# Reading a nanobody interface with a nematode LTD domain protein

Our starting design is a 116-residue nanobody that sits mainly against a proline-containing loop of its target, a nematode LTD domain-containing protein.

Starting design: QLQLVESGGGLVQAGGSLRLSCTASGSTAYMGWFRQGPGKEREFVAVIEIEVPVTYYVDSVKGRFTISRDNAKNTLYLQMNSLKSEDTAVYYCAAKKDSGGGYQYWGKGTRVTVSS

Target, possibly one domain of the full protein: MNLKTMRVVKGETSSRQSYQRSAKGNVSILEASPEGKYIVIENTHRSKEENIGEWKLKRRIDGKRDIVYTLPHNFVLRPMARLKIWARNQGGLHAPPDQLVYDGEESFGVGSNVHTILYNKEGEERAACIQRSSQTAA

Predicted complex (target, then binder):
Amino acid sequence: MNLKTMRVVKGETSSRQSYQRSAKGNVSILEASPEGKYIVIENTHRSKEENIGEWKLKRRIDGKRDIVYTLPHNFVLRPMARLKIWARNQGGLHAPPDQLVYDGEESFGVGSNVHTILYNKEGEERAACIQRSSQTAA
Amino acid sequence: QLQLVESGGGLVQAGGSLRLSCTASGSTAYMGWFRQGPGKEREFVAVIEIEVPVTYYVDSVKGRFTISRDNAKNTLYLQMNSLKSEDTAVYYCAAKKDSGGGYQYWGKGTRVTVSS
Repeated sequence: MNLKTMRVVKGETSSRQSYQRSAKGNVSILEASPEGKYIVIENTHRSKEENIGEWKLKRRIDGKRDIVYTLPHNFVLRPMARLKIWARNQGGLHAPPDQLVYDGEESFGVGSNVHTILYNKEGEERAACIQRSSQTAA
Repeated sequence: QLQLVESGGGLVQAGGSLRLSCTASGSTAYMGWFRQGPGKEREFVAVIEIEVPVTYYVDSVKGRFTISRDNAKNTLYLQMNSLKSEDTAVYYCAAKKDSGGGYQYWGKGTRVTVSS
């Protein structure tokens, strides 16, 4: 794939988790809760809004299980705004524009190799967060 | 620290109207109304951004409810028209000071009962 703008961030969170985040453009995955409670998306542009309506957030757990959340129609993420998307019953409050609740699952899943990918309406990958852990079952 | 005081709840017949008020004791970035019906979880009703005043509504109230703010009085309003029995709930005023965070400031609530 020929990518003109791709940003990659690597790091390590609490004990024994590493992550790699990447984005093609202004919308990124800022955080994916290792406990599967929520995912945070951010528009990193200072002045341009981004219409992310109907984009899909796909979370693949250990290569075995997929959880897919589709953003509402015509959803606009304002400049520098963060959107937190909660799994159902995880303590989140559905409160647009910056808090949503995915009503399909009570968890975005937990695993030792977890890929969270954001796709636009055309199915093109726009952002990713890859998380690896050596002790997810403990 | 930040205090929110609601008023305006009451008993009203279906099809009727009520106006809720919420006075804030300090500055906010977002203010809104949430409600909790009998046996239900608290749900979003309407929110307004203060600095760039944009409003957001849950689909079930669009066209019937209007959120607005009087900046001089530091008061948030919810005009509720064409009320339905499904609108029966305790209505809470809520506020927060930044984008992306949870609502940390809540009023005590005002009860709205819609009778048929």

We number each chain sequentially, without an antibody scheme. The binder's Y30, F34, F44, Y56, Y103 and W106 gather around the target stretch from L93 to P97. Binder E49 forms a salt bridge with target R78, and binder K96 forms another with target D98.

Every structure and every effect on binding here is computed, a judgment from a model's view of the interface rather than a measurement. We compare each candidate with the parent, meaning the best design so far.

## 1. Y56F

We begin by removing the hydroxyl from binder Y56, which rests against target P97. The candidate is a poorer predicted binder. It has no reliably modelled pose, which suggests that the hydroxyl helps seat the nanobody.

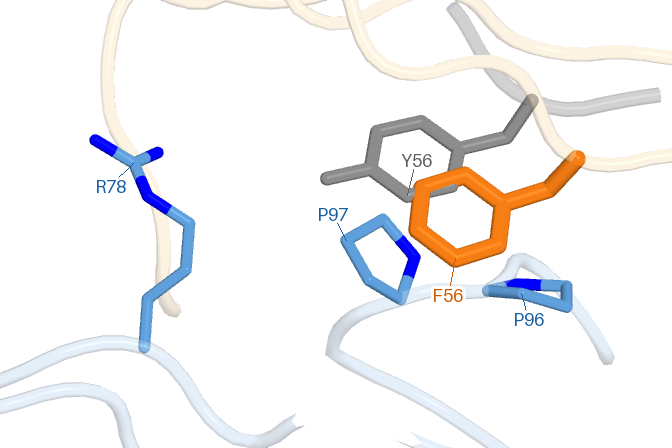
Y56F beside target R78, P96 and P97, with the old side chain gray, the new one orange and target residues blue. Only one of the repeated predictions is pictured each time, with dashes for its possible hydrogen bonds; only those that persist from model to model count as bonds in the text.

## 2. G100R

Binder G100, whose backbone hydrogen bonds to target D98 and Q99, becomes arginine. This gives a better predicted binder, which becomes the parent. The pose shifts, and R100 lies against target M80 and hydrogen bonds to its backbone, despite the positive target R82 nearby. Binder Y56 leaves target P97 for F75 and the backbone of V76, while binder F34 and G101 lose contacts. The gain may belong to the whole rearrangement.

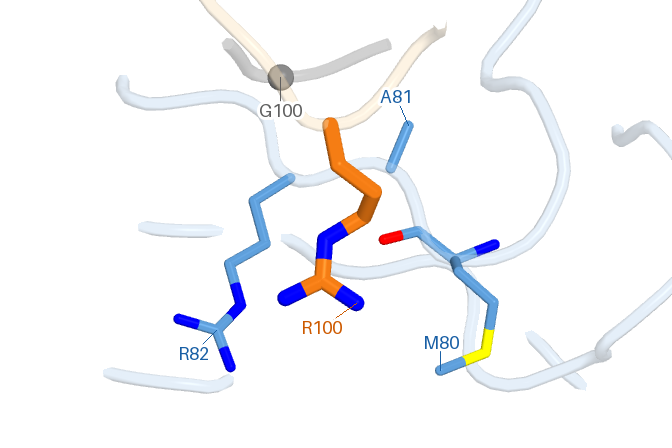
G100R near target M80, A81 and R82, with the old binder laid onto the new pose.

## 3. Y30H

Now histidine replaces binder Y30, which leans on target P97. We get a far poorer predicted binder, with no dependable placement. Aromatic faces pair well with proline rings, and histidine may be too small and polar a substitute.

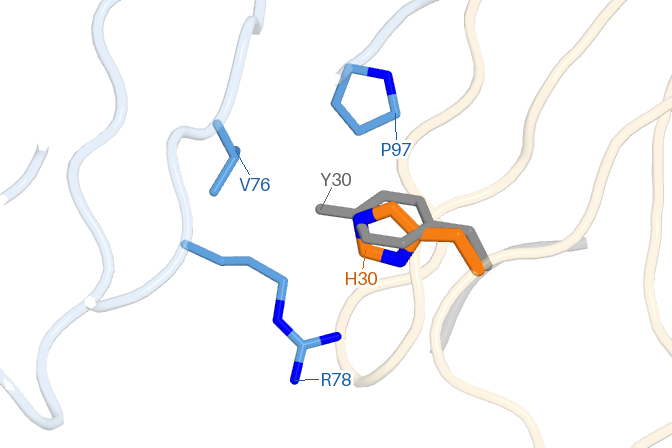
Y30H laid onto the parent's pose, near target V76, R78 and P97.

## 4. Y103I

Binder Y103 hydrogen bonds to the backbone of target P96. With isoleucine there, the design is a much poorer predicted binder. Its pose is uncertain, but a branched, wholly nonpolar side chain plausibly fits this spot badly.

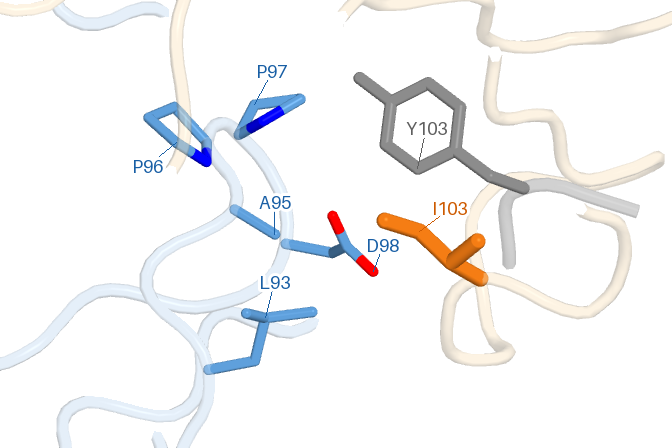
Y103I beside target L93 and A95 through D98.

## 5. K96R

Binder K96 touches target P97 and D98 and pairs with the latter's charge. Arginine keeps the positive charge. The result is a far poorer predicted binder that the model cannot place with confidence. Charge alone seems insufficient, perhaps because arginine's broad tip needs more room.

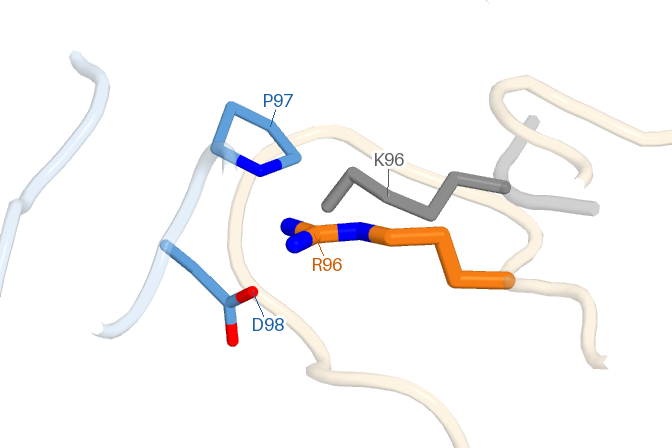
K96R beside target P97 and D98.

## 6. Y56F

We return to phenylalanine at binder Y56, which now contacts target F75 and P96 and hydrogen bonds to the V76 backbone. This time the candidate is a far poorer predicted binder. No trustworthy pose emerges, and the missing hydroxyl bond is a likely cause.

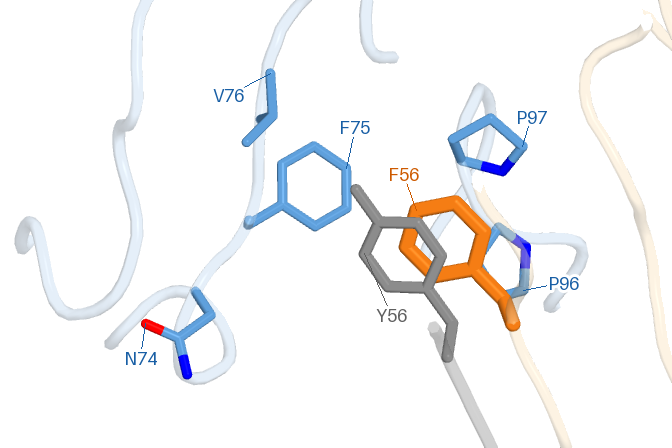
Y56F among target N74, F75, V76, P96 and P97.

## 7. S99V

Binder S99, a small polar residue against target R78, becomes valine. Here we have a better predicted binder, and we carry V99 forward. Valine keeps the R78 contact and reaches target A81, while binder R100 gains a salt bridge with target E42. Fuller nonpolar packing may help position that neighbouring arginine.

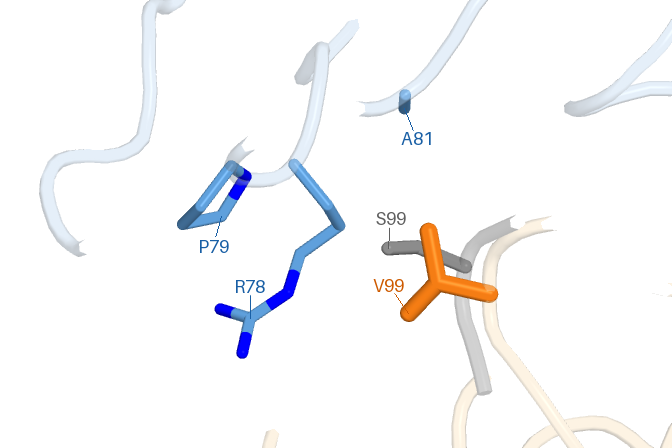
S99V beside target R78, P79 and A81.

## 8. Y56D

Aspartate takes the place of binder Y56, the ring that meets target F75, P96 and the V76 backbone. That makes a poorer predicted binder. D56 only grazes P96 and is probably too short to do the tyrosine's work.

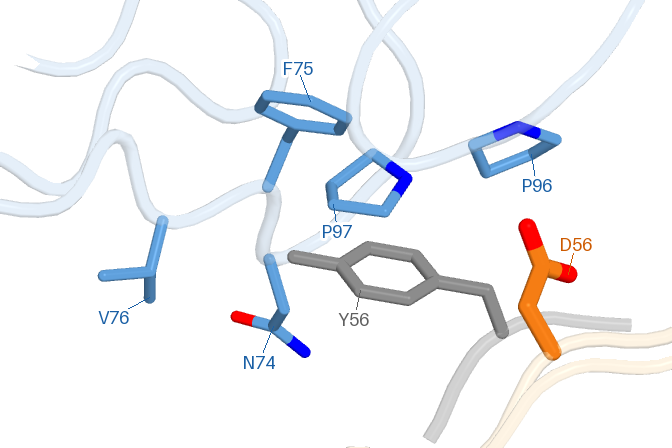
Y56D near target F75, V76 and P96.

## 9. G102A

Binder G102 just brushes target D98, and alanine adds a methyl group. The candidate is a far poorer predicted binder, without a settled pose. So faint a contact does not explain this, though the loop may need glycine's flexibility or small size.

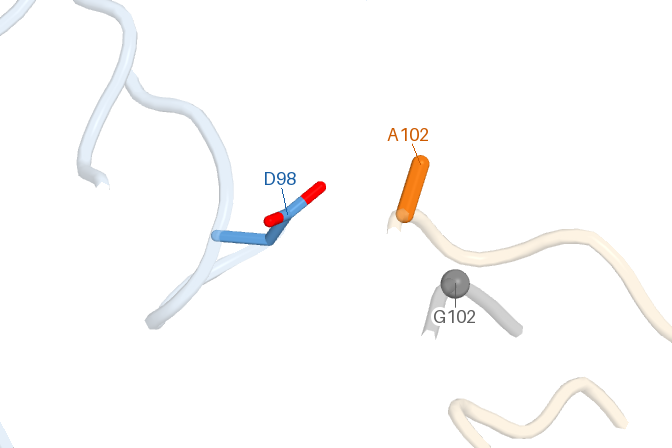
G102A beside target D98.

## 10. Y30N

Back at binder Y30, asparagine replaces the ring lying on target P97. A much poorer predicted binder results, and its placement is unreliable. As with histidine, a smaller polar group apparently cannot stand in for tyrosine.

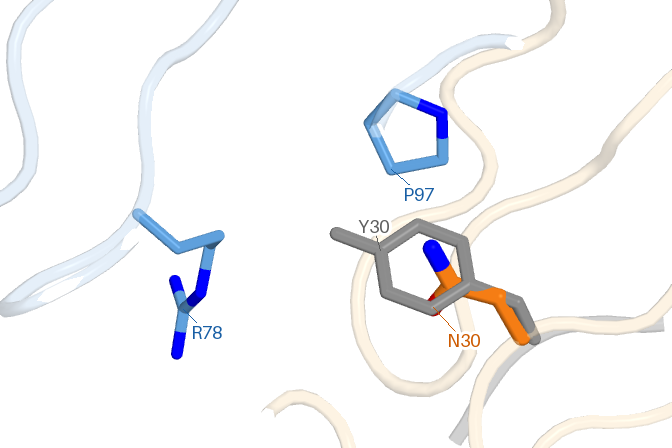
Y30N laid onto the parent's pose, near target R78 and P97.

## 11. Y103R

Binder Y103, now touching target A95 as well as bonding to the P96 backbone, becomes arginine. This is about as good a predicted binder as the parent, which we keep. R103 finds no lasting partner. Binder Y30 gains contact with target D98, and binder V47 and E49 with target P97, while binder K96, V99 and R100 give up contacts. These changes may balance, so the tyrosine's hydrogen bond looks dispensable in some settings.

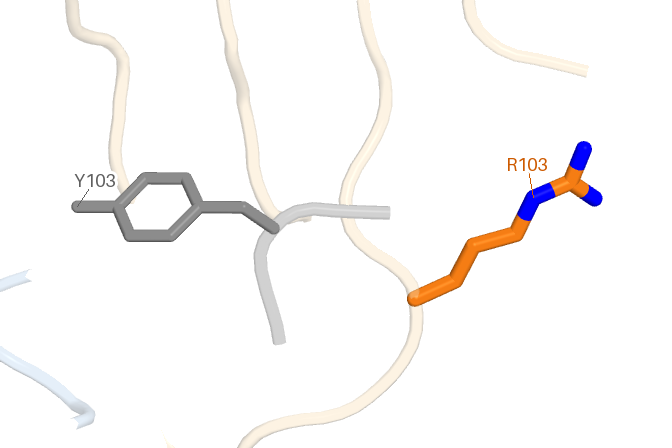
Y103R with the old binder laid onto the new pose and no target residue close enough to draw.

## 12. Y56L

Next, leucine replaces binder Y56 against target F75, P96 and the V76 backbone. The design is a far poorer predicted binder. L56 only skims F75 and P96, and binder V99 loses touch with target R78. Being hydrophobic does not appear to be enough here.

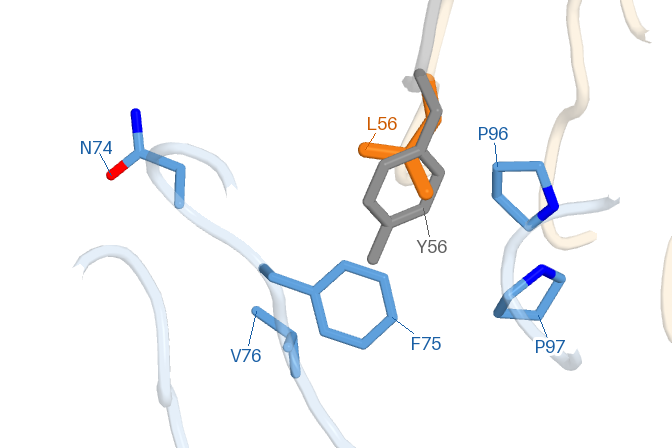
Y56L near target F75, V76 and P96.

## 13. V52L

Binder V52 has no consistent contact with the target, and leucine lengthens it by a carbon. We get a better predicted binder and a new parent. L52 reaches target V76, binder E51 gains a salt bridge with target R78, and binder R100 moves its packing from target M80 to R82. The added reach probably helps draw this loop against the target.

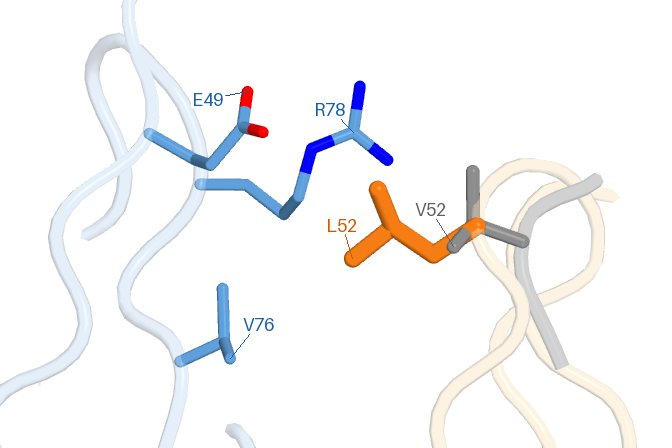
V52L near target E49, V76 and R78.

## 14. Y30F

Phenylalanine keeps the ring that binder Y30 sets against target P97 and drops the hydroxyl. It yields a far poorer predicted binder. F30 still meets P97, although binder R100 no longer rests on target R82. The hydroxyl seems to matter, but the contacts do not show why.

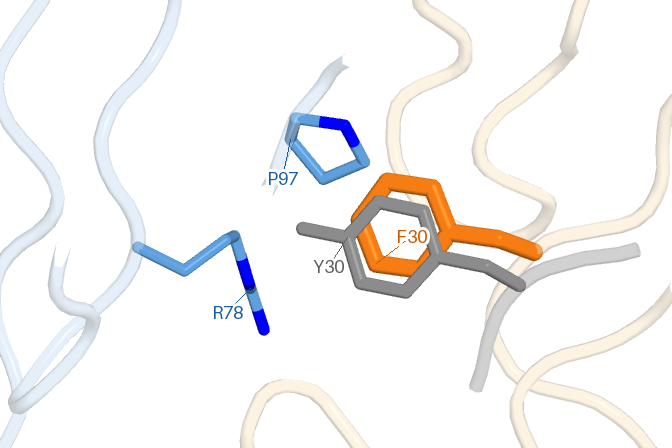
Y30F beside target R78 and P97.

## 15. V99M

Binder V99, nestled against target R78 and A81, becomes the longer methionine. The candidate is a poorer predicted binder. M99 keeps R78 but loses A81. Binder R100 loses its bridge to target E42 and its packing with R82, and binder F44 parts from target A95. Compact valine likely fits without disturbing its neighbours.

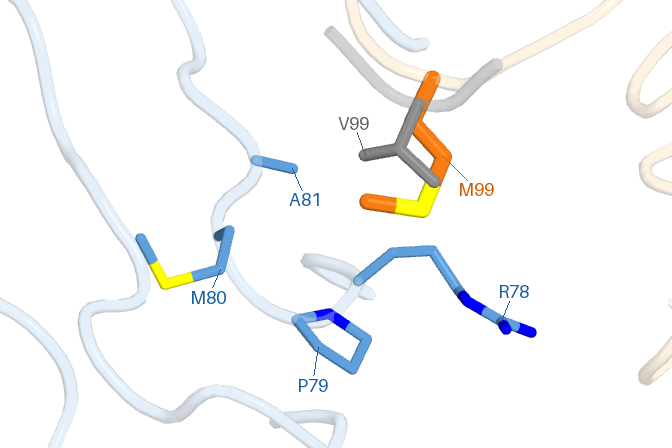
V99M beside target R78 through A81.

## 16. Y56H

Histidine offers a ring with polar atoms in place of binder Y56, which engages target F75, P96 and the V76 backbone. This is a much poorer predicted binder. H56 retains the packing, and binder V47 picks up target P96, but the V76 hydrogen bond is gone. That points to the reach of tyrosine's hydroxyl.

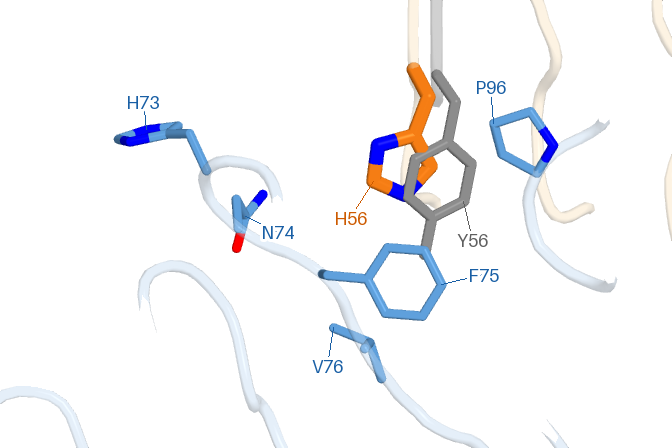
Y56H beside target H73 through V76 and P96.

## 17. E49D

Binder E49 forms a salt bridge with target R78, and aspartate carries the same charge on a shorter arm. The mutation makes a better predicted binder, so we keep it. The bridge survives and the backbone of binder A29 now hydrogen bonds to R78, although binder L52 leaves target V76. The shorter acid may hold R78 where that backbone can reach it.

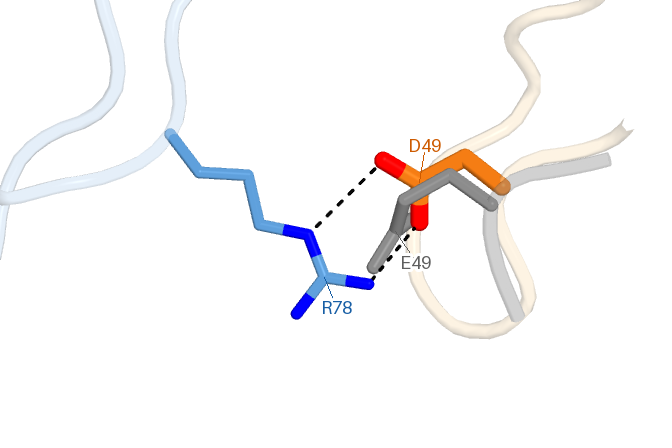
Binder E49D beside target R78.

## 18. L52E

Binder L52, now lying against target E49 and R78, becomes glutamate. The outcome is a poorer predicted binder. E52 still touches target E49, bringing like charges together, but no longer lies against R78. Repulsion and lost packing probably outweigh a new contact between binder V47 and target P96.

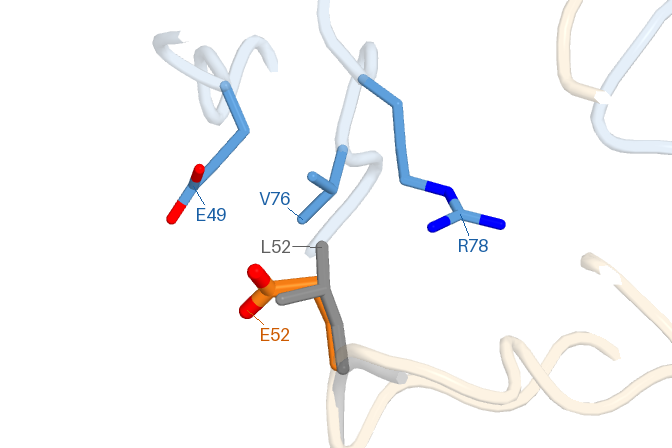
L52E near target E49, V76 and R78.

## What this target wants from a binder

The best design of the series carries E49D, V52L, S99V and G100R. It is a far better predicted binder than the start, with a confidently modelled interface.

Final design: QLQLVESGGGLVQAGGSLRLSCTASGSTAYMGWFRQGPGKEREFVAVIDIELPVTYYVDSVKGRFTISRDNAKNTLYLQMNSLKSEDTAVYYCAAKKDVRGGYQYWGKGTRVTVSS

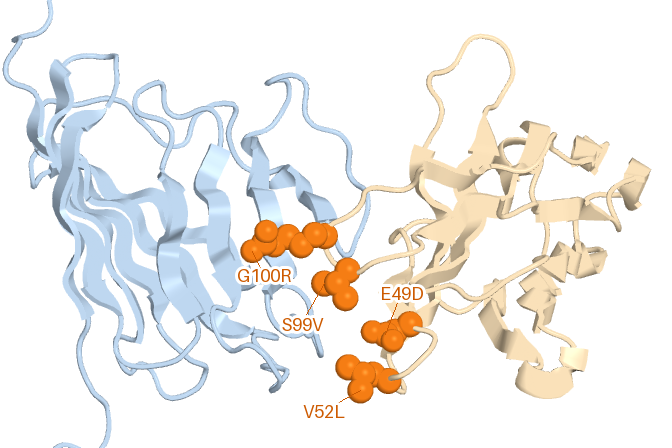
The final complex, with the target pale blue, the binder pale orange and side chains that differ from the start as orange spheres.

The predictions favor aromatic residues around the target's A95, P96 and P97, including binder F34 and F44, which go untested here. At binder positions 30 and 56 they favor tyrosine specifically, with Y30 against target P97 and R78, and Y56 against target F75 and P96 while bonding to the V76 backbone. They also prefer lysine at binder 96, facing target D98, and glycine at binder 102.

Around target R78, they favor binder acids, a short aspartate at 49 alongside E51, with nonpolar support from leucine at 52 and compact valine at 99. Arginine at binder 100 extends the interface to target E42, M80 and R82.

They argue against replacing binder Y30 or Y56, enlarging K96, V99 or G102, or putting an acid at binder 52 beside target E49. Binder 103 accepts arginine about as well as tyrosine in the models, but isoleucine is one to avoid.